# Substitutions in an antibody Fv against a DUF1858 protein

The target was a bacterial DUF1858 domain-containing protein, possibly one domain of it. Its site combined a helical surface, where glutamates lay among hydrophobic residues, with an adjoining loop.

Target sequence: MKKKKIEISLESNIMEIIENYPEAIEVFVEYNLPCVGCSAARYESIKDIVAEFGIDGDELIGKIKEGIN

Starting Fv: VH: EVQLLESGGGVVQPGGSLRLSCAASGFTIKDYNMNWVRQAPGRGLEWVSAIRRRLGSTYYADSVKGRFTISRDNSKNTLYLQMNSLRAEDTAVYYCAKLFNWLNELLGKDPNPYWGQGTLVTVSS VL: DIVMTQSPLSLPVTPGEPASISCRSSQSLLFFFGKNLLDWYLQKPGQSPQLLIYLASNRASGVPDRFSGSGSGTDFTLKISRVEAEDVGVYYCMQNGFPRSTFGQGTRLEIK

In silico complex, binder last:
Amino acid sequence: MKKKKIEISLESNIMEIIENYPEAIEVFVEYNLPCVGCSAARYESIKDIVAEFGIDGDELIGKIKEGIN
Amino acid sequence: EVQLLESGGGVVQPGGSLRLSCAASGFTIKDYNMNWVRQAPGRGLEWVSAIRRRLGSTYYADSVKGRFTISRDNSKNTLYLQMNSLRAEDTAVYYCAKLFNWLNELLGKDPNPYWGQGTLVTVSS
Amino acid sequence: DIVMTQSPLSLPVTPGEPASISCRSSQSLLFFFGKNLLDWYLQKPGQSPQLLIYLASNRASGVPDRFSGSGSGTDFTLKISRVEAEDVGVYYCMQNGFPRSTFGQGTRLEIK
């Protein structure tokens, strides 16, 4: 499957990140975000989940980008 | 055929150092998360350390943090564990392991786990 | 940080009878796409651990169908429908979220 090049930022949609970069799932697991992809996550952005779980968004984004390489 | 072969175990005094090696064949270790797991005599399994595929972020159990360093040499397809300031409670069989990871199948990679046979480290006066 | 608690720690079983091992995690192991990141291992005497069950309920290749896993979230069970002599060893549950995997204490299964 051909991966799209998407920009990863606080505004990025979680399910779109996962669909293009499945390896990002490991980072969400590392931050104990167990249900991000469950029922409601289709519409959530990184901004939404970092606010809900009290996470440093720039750190999370950095880890996602690291895991993609 | 996949193999993980640990070496470098031995007897060392408290405060001493050892370096464990794990030679991998049948897969490229850079492409997988790799782990060290230990088992003290008569005791259960304890996760020790991991190194993330590709960029190589490292992670440690609290019991070894600051004393142990996981690394790899991709040109030799070999994983290492440098153990410093060894204590009696570090006495264990040390296993090199690639753990099951369902995401590997999605990435077109081998999801199956592989364990070495272990190497014994004894820390004794 | 995730603590895995097994019970019982010692399990003597008459051959041909069922066995059941419980595992509880201090945090939910339910992640994306309904995956429970919980694996079961058997360590036979003198051997490296071998995978029995992955993602709570899937049998690894070559594992007999008398072994089954169930549970979700924080509570998990391994069942052996009819224990055989070859099943002797120590059973571990393990939470398998990268980077930090955590094992239960182990359950020693013995034939009585």

Nothing was measured in a lab: every structure and every outcome below was a computed prediction. Binder residues carry HC (heavy chain) or LC (light chain), and residues without a prefix belong to the target. Numbering is sequential along each chain and follows no antibody scheme.

At the start, CDR-H2 formed salt bridges with E26 and E30, CDR-H3 covered P22 and I25, and the phenylalanines of CDR-L1 lay against I18, V29 and the loop around P34. Each variant was built on the best design so far, the incumbent, and only improvements were carried forward.

## LC L30F

With LC L30F, the predicted hold on the target was essentially unchanged. This CDR-L1 leucine only grazed P34 and C35, and phenylalanine grazed P34 alone, so the ring apparently found little to grip.

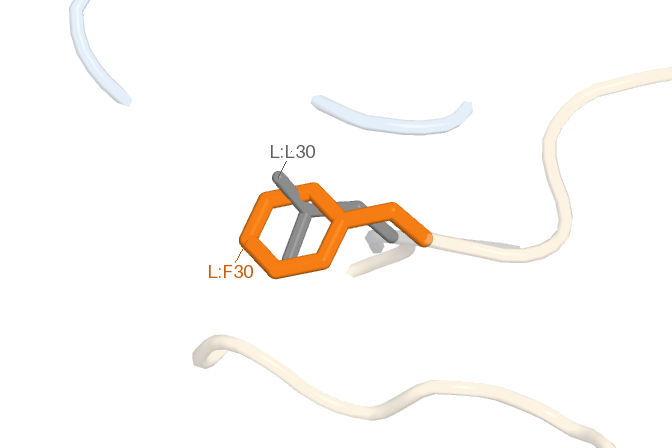
LC L30F, with the old side chain gray and the new one orange; target residues, blue in close-ups, are too distant to be drawn here. Dashes in these pictures mark polar contacts in a single prediction; only those that persist from model to model count as bonds in the text.

## LC F31M

Once the binder acquired LC F31M, the modelled complex was about as stable as before. Methionine kept this CDR-L1 position's contact with P34 but gave up V29, suggesting that a flexible hydrophobic chain could stand in for the ring.

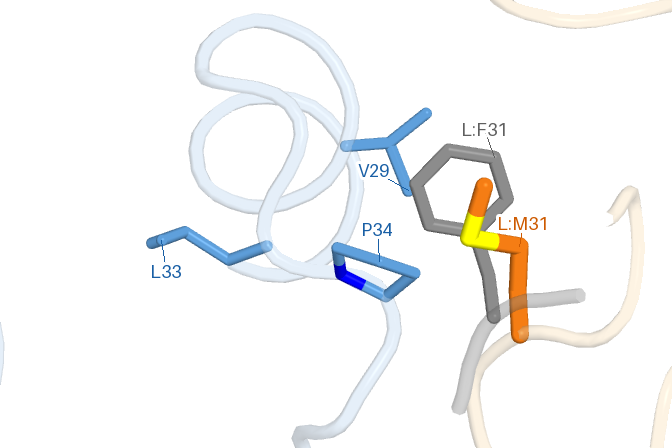
LC F31M with target residues V29, L33 and P34.

## LC L37N

The predicted interface after LC L37N was roughly as stable as before. Leucine in CDR-L1 had rested on V29, which the polar asparagine hardly reached. That contact seemed to contribute little.

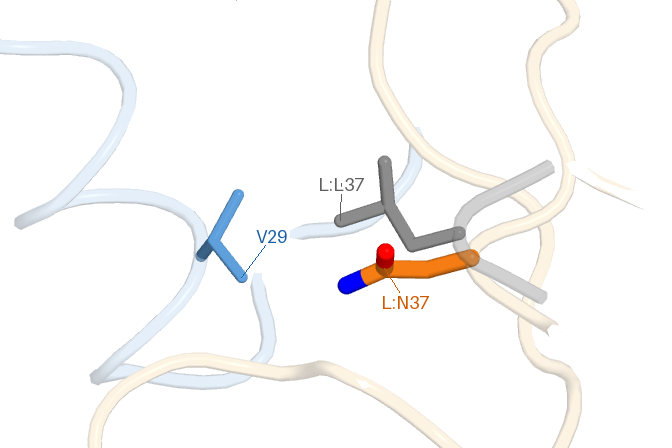
LC L37N beside target V29.

## HC R52F

In silico, the HC R52F variant's affinity improved, and it became the incumbent. The CDR-H2 arginine had formed salt bridges with E26 and E30, whereas phenylalanine lay against V29 and E30.

The pose also shifted. HC R54 left N69 and bonded to the K63 backbone, while the backbones of HC R54 and HC L55 gained hydrogen bonds to E30. Exposed salt bridges often barely repay the cost of shedding water, so nonpolar packing and a reseated loop may have been the better trade.

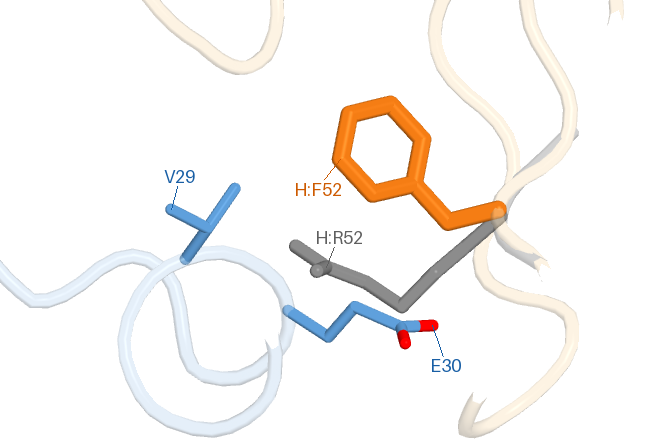
HC R52F with target V29 and E30, the old binder overlaid on the new pose.

## LC P99K

LC P99K was a predicted loss for binding. Lysine kept the CDR-L3 proline's contact with V29 and added a hydrogen bond to N32. However, the backbones of HC R54 and HC G56 lost their bonds to E30, and HC W102 left I25. Proline's rigidity may have been worth more than the new polar contact.

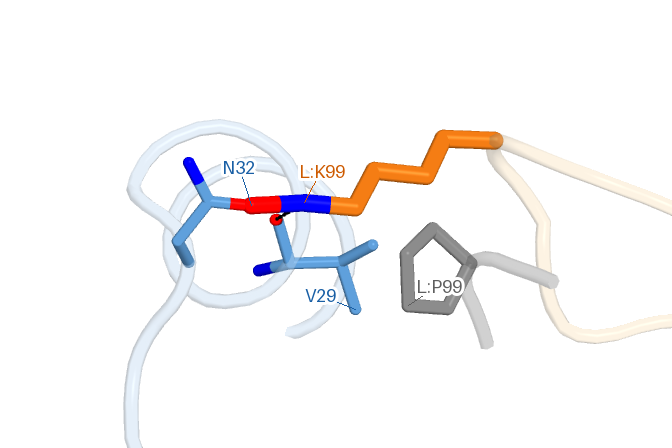
LC P99K with target V29 and N32.

## HC F52I

HC F52I was computed to be strongly unfavorable for binding. The variant could not be placed reliably on the target, so its contacts were unknown. A shorter, beta-branched side chain presumably could not replace the flat ring against V29 and E30, despite being hydrophobic.

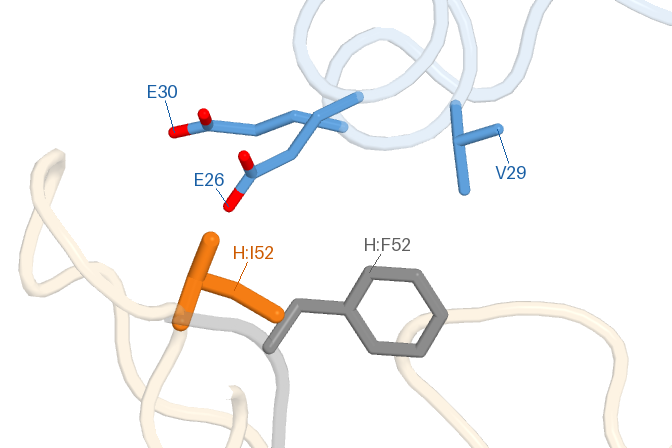
HC F52I with target E26, V29 and E30.

## HC R53Q and HC L55N

With HC R53Q and HC L55N together, the predicted hold loosened sharply, and no dependable pose emerged. In CDR-H2, HC R53 had formed a salt bridge with E26, while HC L55 had nestled against E30, Y31 and K63. Losing the charge, the nonpolar packing or both could have been responsible.

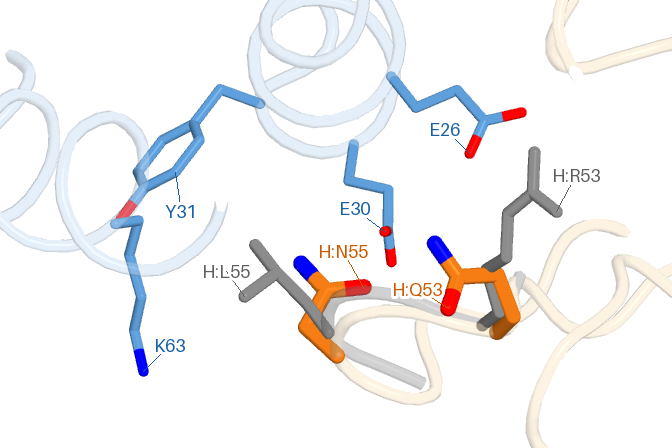
HC R53Q and HC L55N overlaid on the earlier design's pose, with target E26, E30, Y31 and K63.

## HC S57G

Given HC S57G, the complex was expected to stay about as stable. Glycine lost the CDR-H2 serine's packing and side-chain hydrogen bond to E30 but kept the backbone bond, suggesting that the hydroxyl was dispensable.

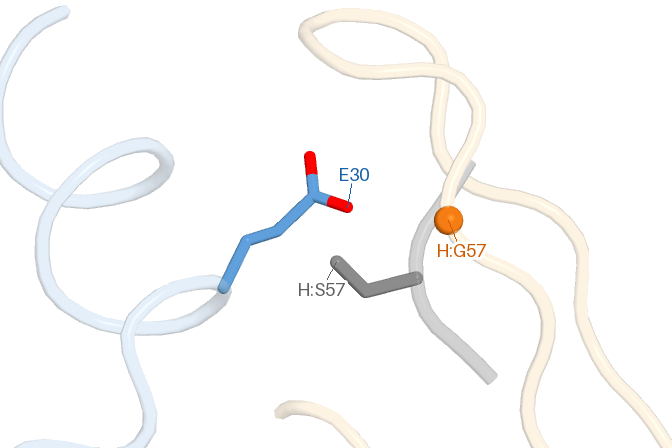
HC S57G beside target E30.

## LC F32Y

The interface after LC F32Y was predicted to be more stable, and this variant became the incumbent. The CDR-L1 ring still touched M15, I18, I25 and V36, and exchanged A40 for C35. Tyrosine also hydrogen-bonded to the backbone of P34 and V36. Its hydroxyl probably anchored the target's loop while the ring continued to cover the hydrophobic patch.

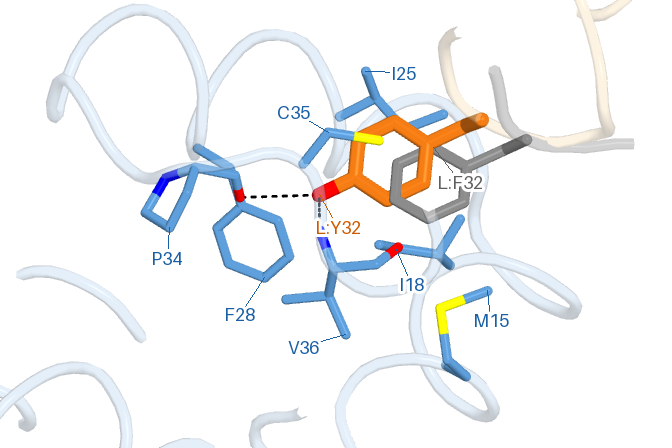
LC F32Y with target M15, I18, I25, F28, P34, C35 and V36.

## LC P99K on the LC Y32 background

In silico, the LC P99K variant's affinity declined relative to this incumbent too. Lysine again kept V29 and bonded to N32, but this time no contacts were lost elsewhere. The contacts did not explain the decline, leaving loop rigidity as a possible reason for both results.

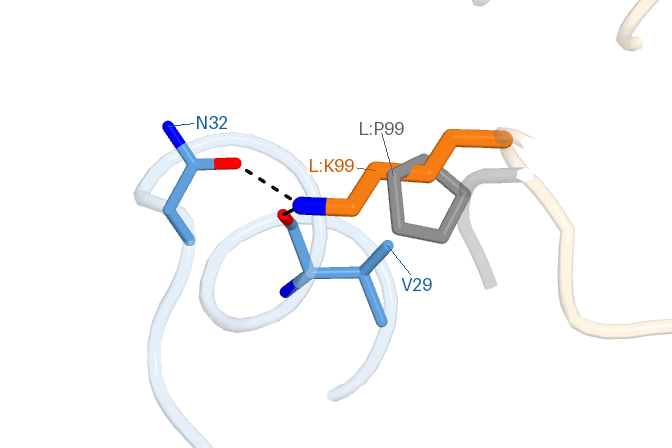
LC P99K near target V29 and N32.

## HC R54I

HC R54I was a modelled loss for binding. The CDR-H2 arginine had reached the backbones of both E23 and K63. Isoleucine kept the backbone bond to E30 and leaned on E26 and V27, but its side chain could donate no hydrogen bonds, a likely cost. HC N33 and HC N101 also lost their bonds to E26.

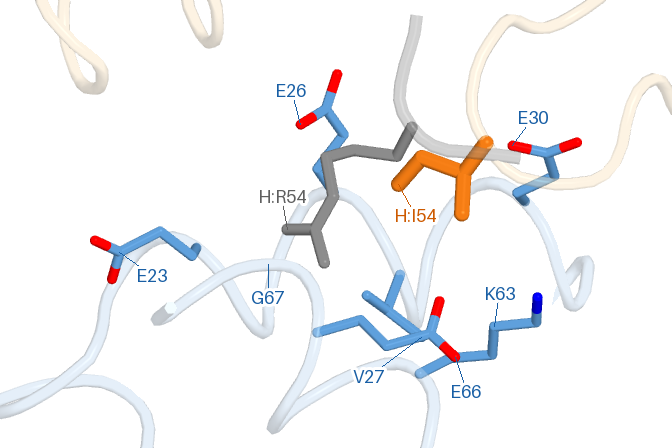
HC R54I with target residues including E23, E26, V27, E30 and K63.

## LC F98R

LC F98R was predicted to be about neutral for binding. The CDR-L3 phenylalanine had rested on V29, whereas arginine merely brushed N32. Elsewhere, HC R54 gained packing against E26 and V27, and HC Y59 bonded to the E30 backbone. These gains perhaps offset the lost ring contact and the loss of the HC N33 and HC N101 bonds to E26.

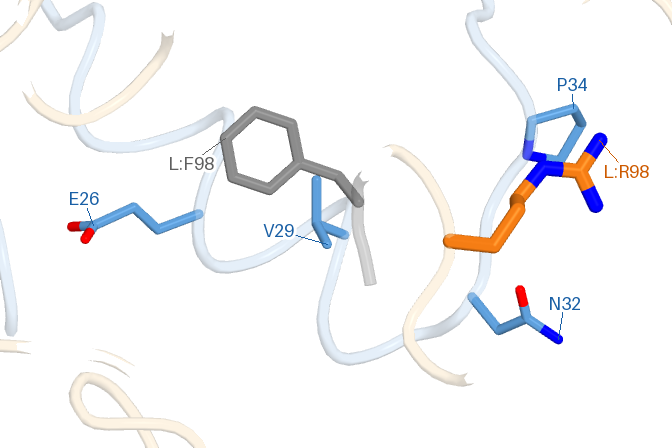
LC F98R with target E26, V29, N32 and P34.

## LC Y32R

With LC Y32R, the computed hold on the target loosened. Arginine formed a salt bridge with E19 and bonded to the backbone of G37 and S39, but abandoned the tyrosine's contacts with I18, I25, C35 and V36. New polar contacts apparently could not replace an aromatic ring on this patch.

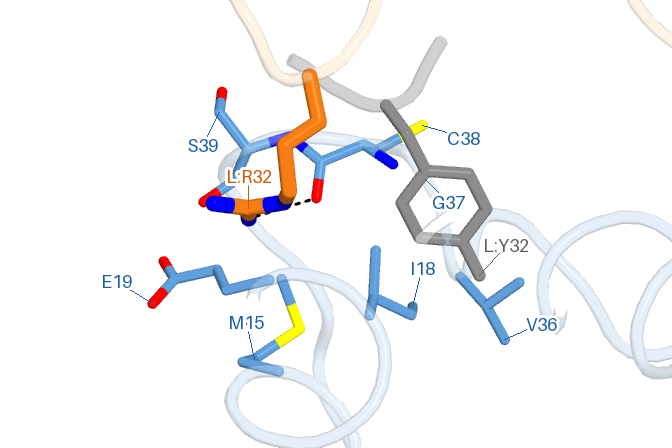
LC Y32R with target M15, I18, E19 and V36 through S39.

## HC L55K

Once the binder acquired HC L55K, the modelled complex was far less stable. Leucine's packing against E30, Y31 and K63 disappeared, as did its backbone bond to E30. Lysine reached E66 for a salt bridge but placed its positive charge near K63, and HC R54 and HC S57 lost hydrogen bonds. Repulsion and lost packing probably unsettled CDR-H2.

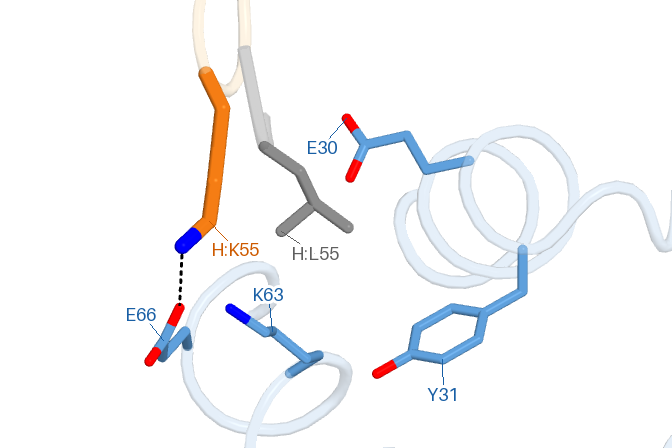
HC L55K with target E30, Y31, K63 and E66.

## HC Y59W and LC F98R

The interface after HC Y59W and LC F98R was predicted to be more stable, and both entered the incumbent. In CDR-H2, tryptophan only skimmed E30 and N32, much as tyrosine had. LC R98 gave up the ring's contact with V29 and grazed N32 and P34. HC R54 gained a salt bridge with E26 and packing against E26 and V27.

LC F98R alone had been about neutral, so the tryptophan appeared to matter, either by itself or in combination. Its own sparse contacts did not explain how.

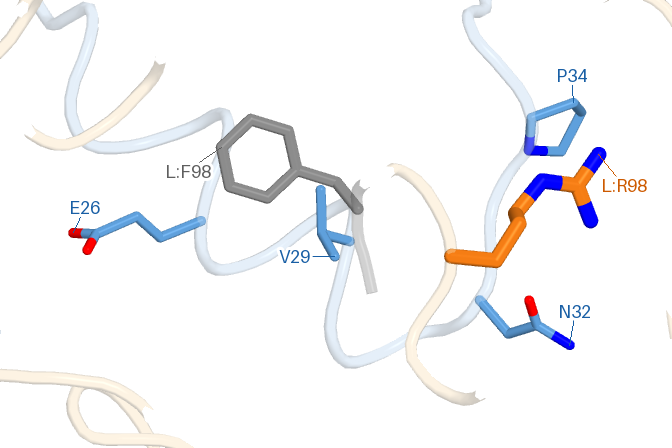
LC F98R with target E26, V29, N32 and P34.

## HC R54I and HC W102L

In silico, the variant with HC R54I and HC W102L had lower affinity than the incumbent. Isoleucine touched E23, E26 and G67 but lacked the arginine's salt bridge with E26 and its bonds to the backbone of E23, K63 and I64. In CDR-H3, neither HC W102 nor its replacement held a lasting target contact. The decline matched that of HC R54I alone, although a contribution from HC W102L could not be excluded.

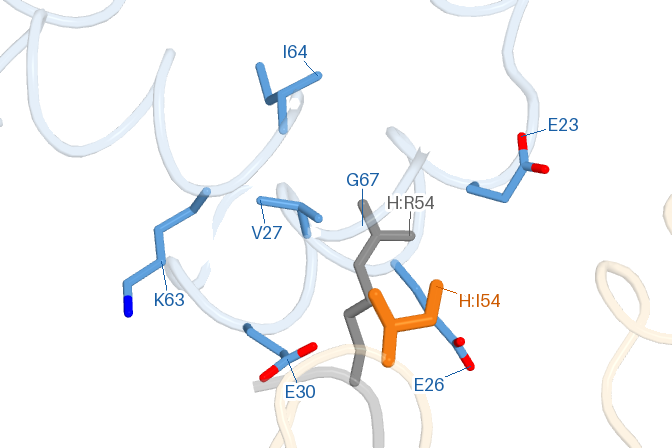
HC R54I with target E23, E26, V27, E30, K63, I64 and G67.

## Final design: HC R52F, HC Y59W, LC F32Y and LC F98R

The best design carried these four substitutions. It was predicted to bind far better than the start, with moderate confidence in its modelled interface.

Final Fv: VH: EVQLLESGGGVVQPGGSLRLSCAASGFTIKDYNMNWVRQAPGRGLEWVSAIFRRLGSTWYADSVKGRFTISRDNSKNTLYLQMNSLRAEDTAVYYCAKLFNWLNELLGKDPNPYWGQGTLVTVSS VL: DIVMTQSPLSLPVTPGEPASISCRSSQSLLFYFGKNLLDWYLQKPGQSPQLLIYLASNRASGVPDRFSGSGSGTDFTLKISRVEAEDVGVYYCMQNGRPRSTFGQGTRLEIK

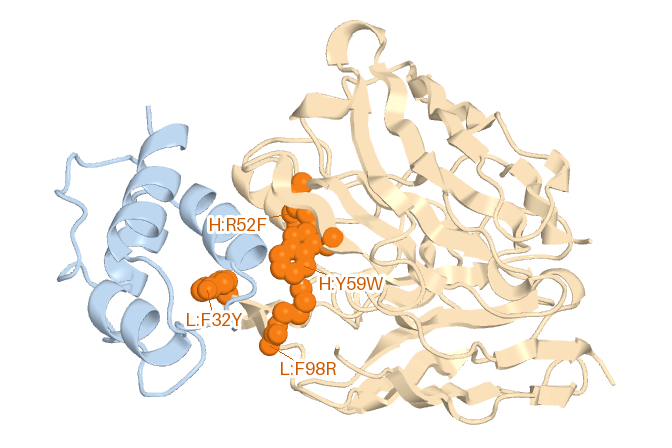
The whole final complex, with the target pale blue, the binder pale orange and side chains that differ from the start as orange spheres.

## What the target wanted from a binder

On the helical surface, the predictions favored a CDR-H2 with phenylalanine at HC 52 against E30, arginine at HC 54 bonding to E26 and nearby backbone, and a nonpolar leucine at HC 55 beside Y31 and K63. HC R53 supplied another salt bridge to E26, and CDR-H3 leucines covered P22 and I25, although none of these was tested alone.

On the light chain, they favored an aromatic ring at LC 32, preferably tyrosine, which covered I18 and I25 while bonding to the target's loop, and proline over lysine at LC 99. HC W59 paired with LC R98 was also favored. LC 30, LC 31, LC 37 and HC 57 each tolerated the one substitution tried.

The predictions argued against isoleucine at HC 52 or HC 54, a positive charge at HC 55 next to K63, and trading the ring at LC 32 for a salt bridge.